The target is an XRE family transcriptional regulator from Parabacteroides.

Target sequence: MTTNLPPKNCRSWDDVQDELFGPKGTPQRDQLEKESEMFRISERLKLARKDAGLTQQELAEKVGLKRSDLSLIENGKMNISIDTLFDLFRAVGKQISFTIM

Starting nanobody, numbered sequentially: QVQLAESGGGLVQPGGSLRLSCSASGGSISFYDMGWYRQAPGKQRELVASIAKFTPTDTNYADSVKGRFTISRDNVEKRVYLEMNNLKPEDTAVYYCNAENTKGDYWGQGTQVTVSS

The two are predicted to dock like this:
Amino acid sequence: MTTNLPPKNCRSWDDVQDELFGPKGTPQRDQLEKESEMFRISERLKLARKDAGLTQQELAEKVGLKRSDLSLIENGKMNISIDTLFDLFRAVGKQISFTIM
Amino acid sequence: QVQLAESGGGLVQPGGSLRLSCSASGGSISFYDMGWYRQAPGKQRELVASIAKFTPTDTNYADSVKGRFTISRDNVEKRVYLEMNNLKPEDTAVYYCNAENTKGDYWGQGTQVTVSS
């Protein structure tokens, strides 16, 4: 009789995403998952900058960017190349690598 | 400080093709807007083509070269290219590579392109 369902006033993120964007494997859902992963990388850049003790303005000046461009990058609002991503992490003292699973 | 060096200039007949290359040293070009400018004798230096630092499909061309010239960049090799096709005598000039960021503009020494029979 006991079911292993989430509480009635709480839905899983998969359930909300299925309702709004369709099930996994559809074009809309695949795009959402890509955007979510790109946002996570952008958040890690922001955290790495803060860990290095730099404001957005200070990092922007260090690499020769406008602070507004850096803000767009850190919020996942700007599409940048992988080489630019590596150079940004290097500028805050980090090295990134990718794992394909 | 990035340092730029152009190559690939020369003498070519009208209708011919050339490929200019710009090599960067002293740092990455990932954070620079890149461009090619040219200056003919007695004329002001003019933009030929530019390519944005974040979006390599974000390019601009002078009207006089649209459809004939193509700019591209390779951030890994730290190079910028200008493919020039269907060259005309009016394209004769010294061509300069440019890198621009918020700290300033950086220029190469230029390469001569001459289009003549």
């Amino acid at each position: 009789m006991t079911t292993n369902l989430p509480p009635k006033n709480c839905r899983s993120w998969d359930d909300v995403q299925d309702e709004l964007f369709g099930p996994k494997g559809t074009p809309q859902r695949d795009q959402l998952e890509k955007e979510s992963e790109m946002f996570r990388i952008s958040e890690r850049l922001k955290l790495a900058r803060k860990d290095a003790g730099l404001t957005q303005q200070e990092l922007a000046e260090k690499v020769g960017l406008k602070r507004s461009d850096l803000s767009l990058i850190e919020n996942g609002k700007m599409n940048i190349s992988i080489d630019t991503l590596f150079d940004l992490f290097r500028a805050v003292g980090k090295q990134i690598s990718f794992t394909i699973m | 400080q990035v340092q730029l060096a152009e190559s690939g200039g020369g003498l070519v007949q009208p209708g011919g093709s050339l490929r200019l290359s710009c090599s960067a040293s002293g740092g990455s070009i990932s954070f620079y807007d890149m461009g090619w400018y040219r200056q003919a004798p007695g004329k002001q230096r003019e933009l030929v083509a530019s390519i944005a630092k974040f979006t390599p499909t974000d390019t601009n061309y002078a009207d006089s070269v649209k459809g004939r010239f193509t700019i591209s960049r390779d951030n890994v090799e730290k190079r910028v290219y200008l493919e020039m096709n269907n060259l005309k005598p009016e394209d004769t000039a010294v061509y300069y590579c440019n890198a621009e960021n918020t700290k300033g503009d950086y220029w190469g020494q230029g390469t001569q392109v001459t289009v003549s029979s």

All structures are modelled, and each binding outcome is a prediction from the modelled interface, not a measurement.

## Mutant 1

Problem: If F31Y is the only difference from the parent (the best design so far), does predicted binding remain the same?

Solution: No, it falls sharply. In the binder's CDR1, Phe31 packs against target Val63, Leu65, Thr84, Asp87 and Leu88. The mutant has no reliable pose, but this largely hydrophobic patch may not accommodate an added hydroxyl.

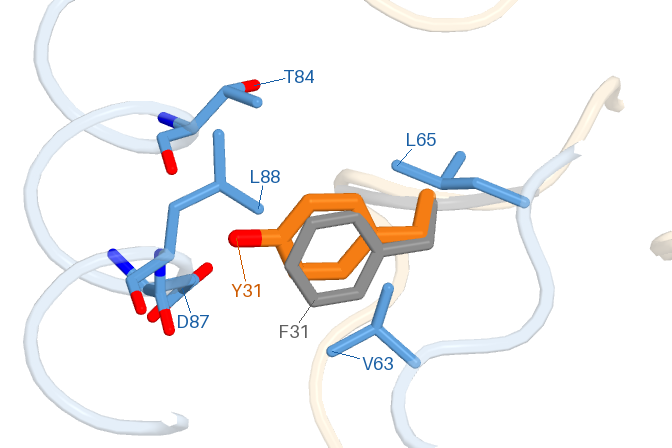
F31Y on the parent's pose, with the old side chain gray, the new one orange, and target Val63, Leu65, Thr84, Asp87 and Leu88 blue. Dashes in these pictures mark polar contacts in a single prediction; only those that persist from model to model count as bonds in the text.

## Mutant 2

Problem: N101T: keep or toss, binding-wise?

Solution: Toss; predicted binding is far worse. Asn101 in CDR3 rests against target Gly64, and the mutant cannot be placed confidently. That contact alone does not explain so large a loss.

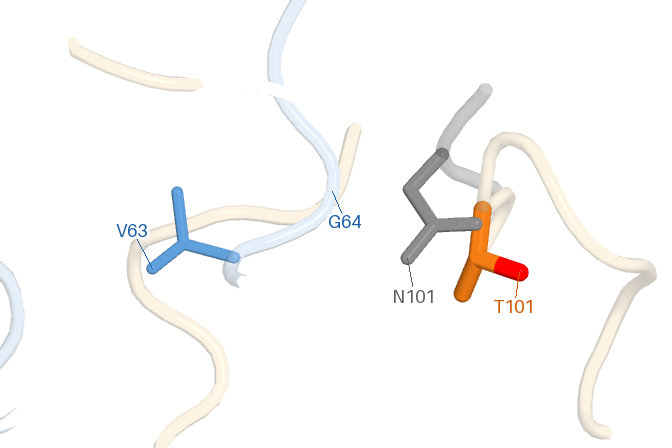
N101T beside target Val63 and Gly64.

## Mutant 3

Problem: Which way does predicted affinity move with F31P+F54Y?

Solution: Steeply downward. Proline removes the binder's Phe31 ring, while tyrosine adds a hydroxyl where CDR2's Phe54 meets target Leu65, Asp69, Ile73, Met78, Ile80 and Thr84. Either could disrupt hydrophobic packing, and no dependable pose emerges.

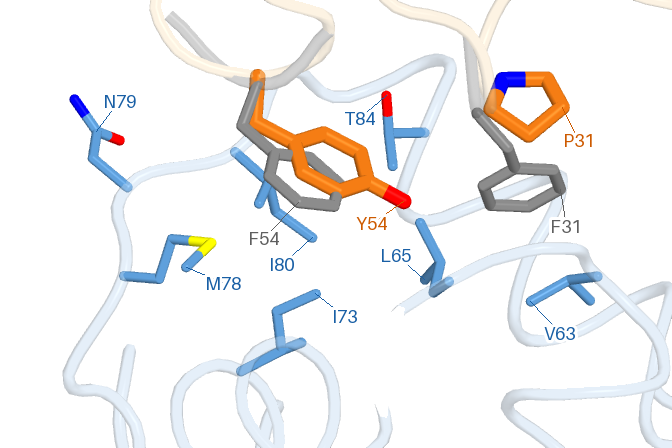
F31P+F54Y on the parent's pose, near target Val63, Leu65, Ile73 and Met78.

## Mutant 4

Problem: Would I regret ordering S30A+F54D?

Solution: Probably; predicted binding gets much worse. Alanine cannot keep the hydrogen bond from CDR1's Ser30 to target Asp87, and aspartate puts charge into binder Phe54's mostly nonpolar site. The pose is uncertain, and either substitution could be responsible.

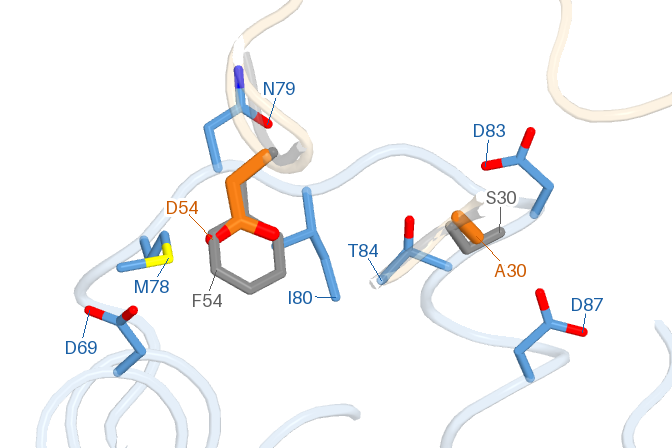
S30A+F54D on the parent's pose, near target Asp69, Met78, Ile80 and Asp87.

## Mutant 5

Problem: Is S28D harmful or helpful to the complex?

Solution: It is predicted to be very harmful. Ser28 in CDR1 hydrogen-bonds to target Asp87. The mutant finds no convincing pose, plausibly because the two carboxylates repel.

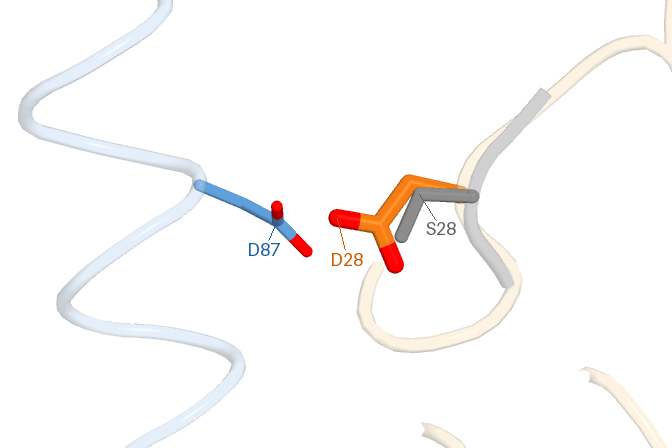
S28D on the parent's pose, beside target Asp87.

## Mutant 6

Problem: With only S30D+N101P changed, does predicted binding stay the same?

Solution: No, it drops heavily, leaving no trustworthy pose. Aspartate replaces the binder's Ser30 beside target Thr84 and Asp87, suggesting repulsion again. Proline may also distort CDR3 near target Gly64; the effects cannot be separated.

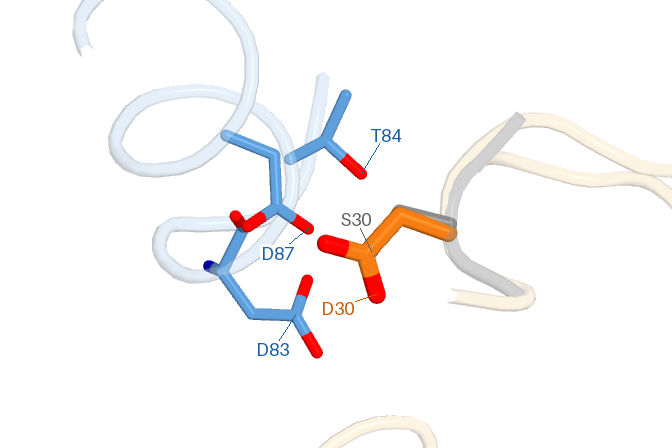
S30D on the parent's pose, near target Asp83, Thr84 and Asp87.

## Mutant 7

Problem: S28F+D105S: keep or toss?

Solution: Keep; predicted binding improves, and this becomes the parent. Binder position 28 trades its hydrogen bond for packing against target Asp87 and Arg90. Position 105 in CDR3 makes no lasting contact before or after. The ring's broader surface is a plausible cause, though neither substitution is tested alone.

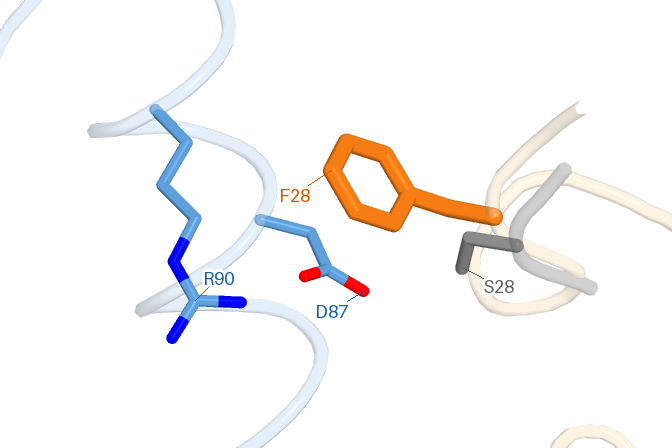
S28F beside target Asp87 and Arg90.

## Mutant 8

Problem: In which direction does P56N move predicted affinity?

Solution: Strongly upward, making this the new parent. Pro56 in CDR2 has no stable target contact, whereas Asn56 hydrogen-bonds to target Ser81 and Asp83. Binder Phe54 gains backbone hydrogen bonds to target Ser81 while giving up packing on Thr84, and binder Thr55 now touches target Asn79. Replacing proline may both supply an amide and free the loop to settle closer.

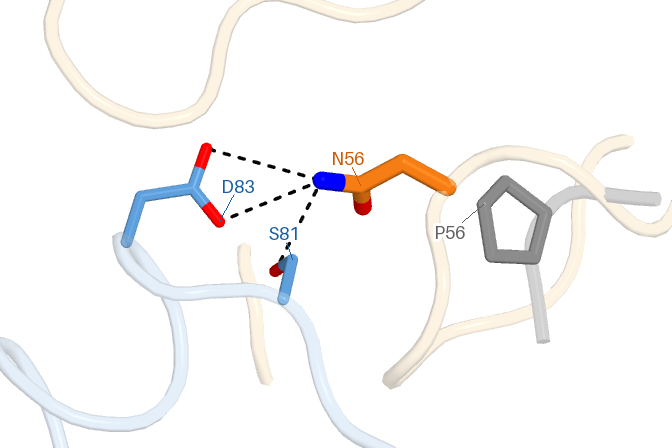
P56N beside target Ser81 and Asp83.

## Mutant 9

Problem: Is T102I something I'd regret ordering?

Solution: Probably; predicted binding is much weaker. Thr102 in CDR3 hydrogen-bonds to target Gly64's backbone through both its own backbone and its hydroxyl. Isoleucine still touches target Gly64 and Lys66, but loses these bonds and the Leu65 contact, which likely explains the drop. CDR2 also sheds contacts, and a new salt bridge from binder Lys53 to target Asp69 does not compensate.

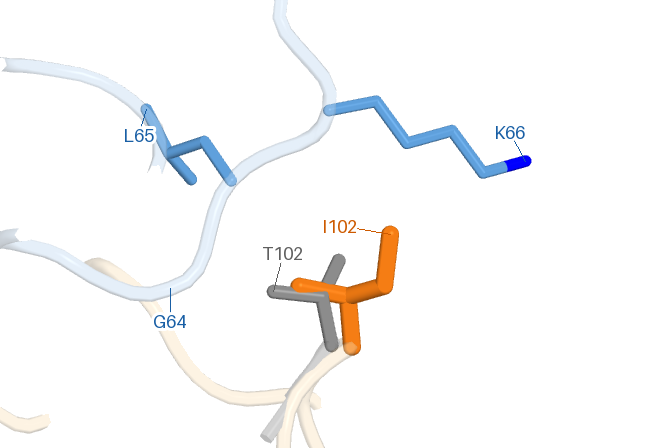
T102I beside target Gly64, Leu65 and Lys66.

## Mutant 10

Problem: Does F54L+N101E help or harm the complex?

Solution: It does severe harm in the prediction. Leucine shrinks the binder's side chain against target Leu65, Ile73, Met78 and Ile80, while glutamate brings charge near target Gly64. With two substitutions and no reliable pose, the cause is unresolved.

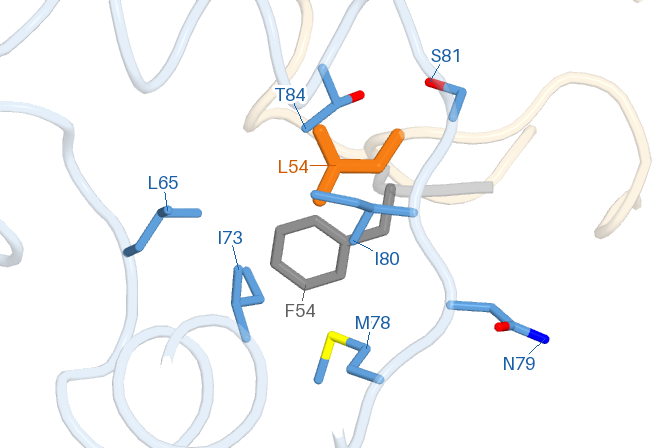
F54L on the parent's pose, near target Leu65, Ile73, Met78 and Ile80.

## Mutant 11

Problem: If S30T is the sole difference from the parent, is predicted binding unchanged?

Solution: No, it decreases. Binder Thr30 keeps serine's contacts with target Thr84 and Asp87 and adds packing on Asp83. However, binder Asn56 loses its hydrogen bonds to target Ser81 and Asp83, suggesting that the extra methyl disturbs CDR2's fit.

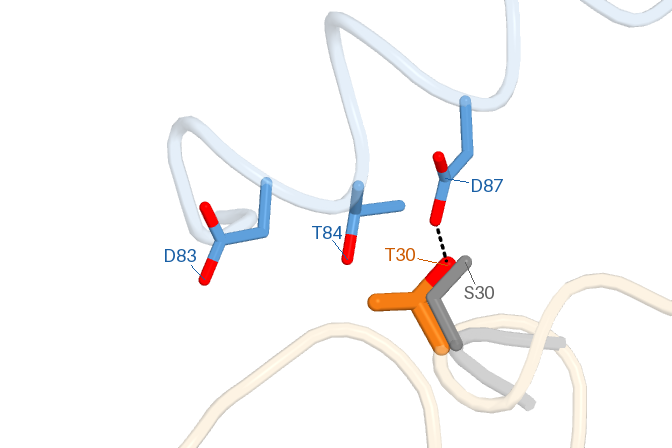
S30T beside target Asp83, Thr84 and Asp87.

## Mutant 12

Problem: For binding, is T102F one to keep or toss?

Solution: Toss; predicted binding worsens. Binder Phe102 retains the backbone bond to target Gly64 and packs against Leu65 and Lys66, but lacks threonine's hydroxyl bond. Binder Lys103 also loses its bond to target Lys62. The surviving backbone bond may explain why this costs less than isoleucine.

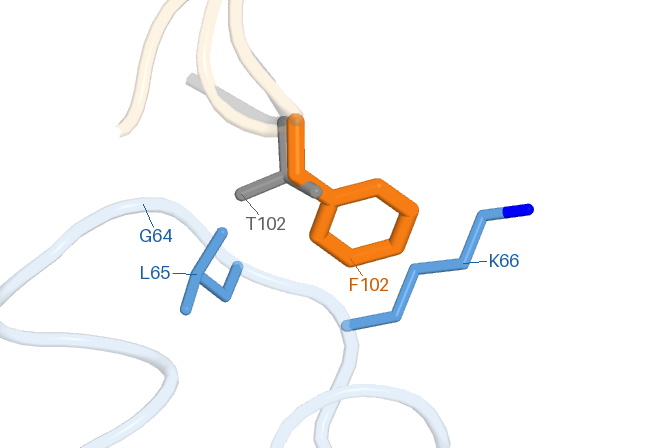
T102F beside target Gly64, Leu65 and Lys66.

## Mutant 13

Problem: Where does predicted affinity go with F54L alone?

Solution: Downward. Binder Leu54 preserves the backbone bonds and most packing, but exchanges target Ile80 for Thr84, and binder Thr55 leaves target Asn79. Leucine probably fills the site less completely. The larger loss in mutant 10 suggests that N101E adds damage there.

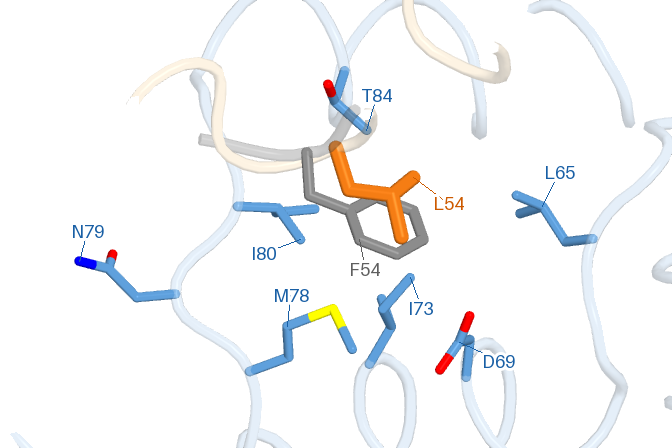
F54L among target Leu65, Ile73, Met78, Ile80 and Thr84.

## Mutant 14

Problem: Would ordering F28W+N56S be cause for regret?

Solution: Probably; predicted binding falls greatly. Binder Trp28 keeps the packing on target Asp87 and Arg90 and reaches Ala91, but binder Ser56 loses asparagine's bonds to target Ser81 and Asp83. Serine may be too short, although tryptophan could share the blame.

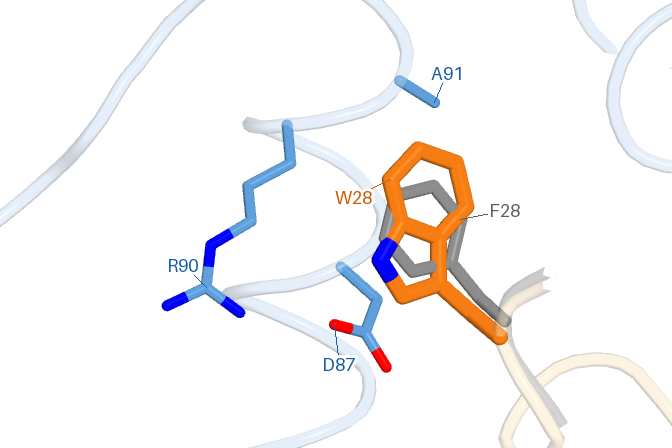
F28W beside target Asp87, Arg90 and Ala91.

## Mutant 15

Problem: Is N56Q+T102L harmful or helpful?

Solution: Markedly harmful to predicted binding. Binder Gln56 bonds to target Asp83 but no longer Ser81. Binder Leu102 keeps the backbone bond to target Gly64, while losing the hydroxyl bond and the Leu65 contact. Both substitutions may contribute by removing polar contacts.

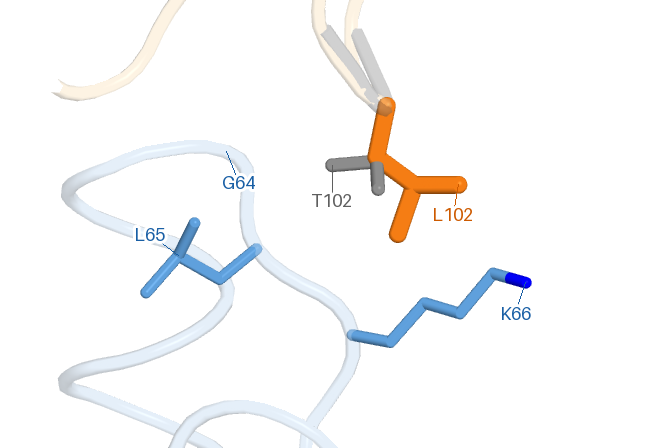
T102L beside target Gly64, Leu65 and Lys66.

## Mutant 16

Problem: Does predicted binding hold steady if S30K is the only change?

Solution: No, it plunges. Lysine might seem suited to target Asp83 and Asp87, yet no credible pose results. Binder Ser30 sits against target Thr84 while bonding to Asp87, perhaps leaving too little room for a long side chain.

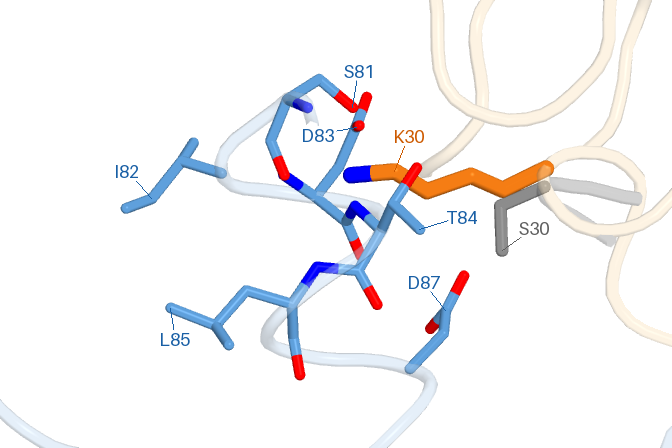
S30K on the parent's pose, near target Asp83, Thr84 and Asp87.

## Mutant 17

Problem: F54M: keep or toss?

Solution: Toss; predicted binding is far weaker. Binder Met54 keeps the backbone bonds and touches target Leu65, Met78, Ile80 and Thr84, but loses Asp69 and Ile73. Binder Thr55 again leaves target Asn79. A flexible chain seems a poor replacement for the broad, rigid ring.

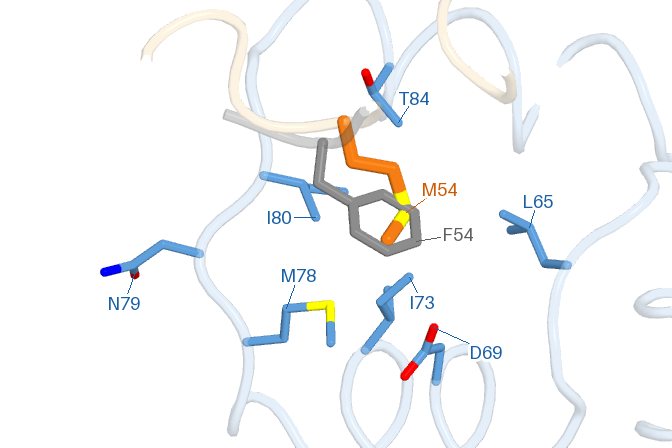
F54M among target Leu65, Asp69, Ile73, Met78 and Ile80.

## What the predictions favor

The best design is mutant 8, carrying S28F+P56N+D105S. It is predicted to bind far better than the starting nanobody, with moderate confidence in its modelled interface.

Final sequence: QVQLAESGGGLVQPGGSLRLSCSASGGFISFYDMGWYRQAPGKQRELVASIAKFTNTDTNYADSVKGRFTISRDNVEKRVYLEMNNLKPEDTAVYYCNAENTKGSYWGQGTQVTVSS

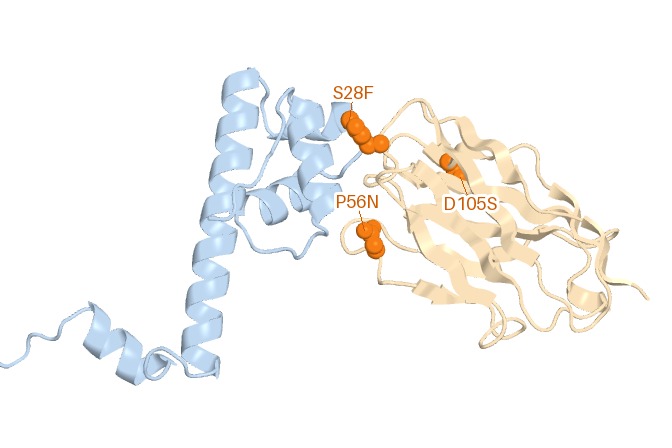
The final complex, with the target pale blue, the binder pale orange and the substituted side chains as orange spheres.

The predictions favor phenylalanine at binder positions 31 and 54, covering the target's hydrophobic surface around Val63, Leu65, Ile73, Met78, Ile80 and Leu88. Another at binder position 28, introduced alongside D105S, lies against target Asp87 and Arg90.

Around these rings, they favor compact polar binder residues: Ser30 for target Asp87, Asn56 for target Ser81 and Asp83, and Asn101 and Thr102 for target Gly64.

In the binder, they disfavor aspartate at 28, larger side chains at 30, tyrosine at 31, leucine or methionine at 54, threonine at 101 and hydrophobic replacements at 102. Even an added methyl or hydroxyl can lower predicted binding.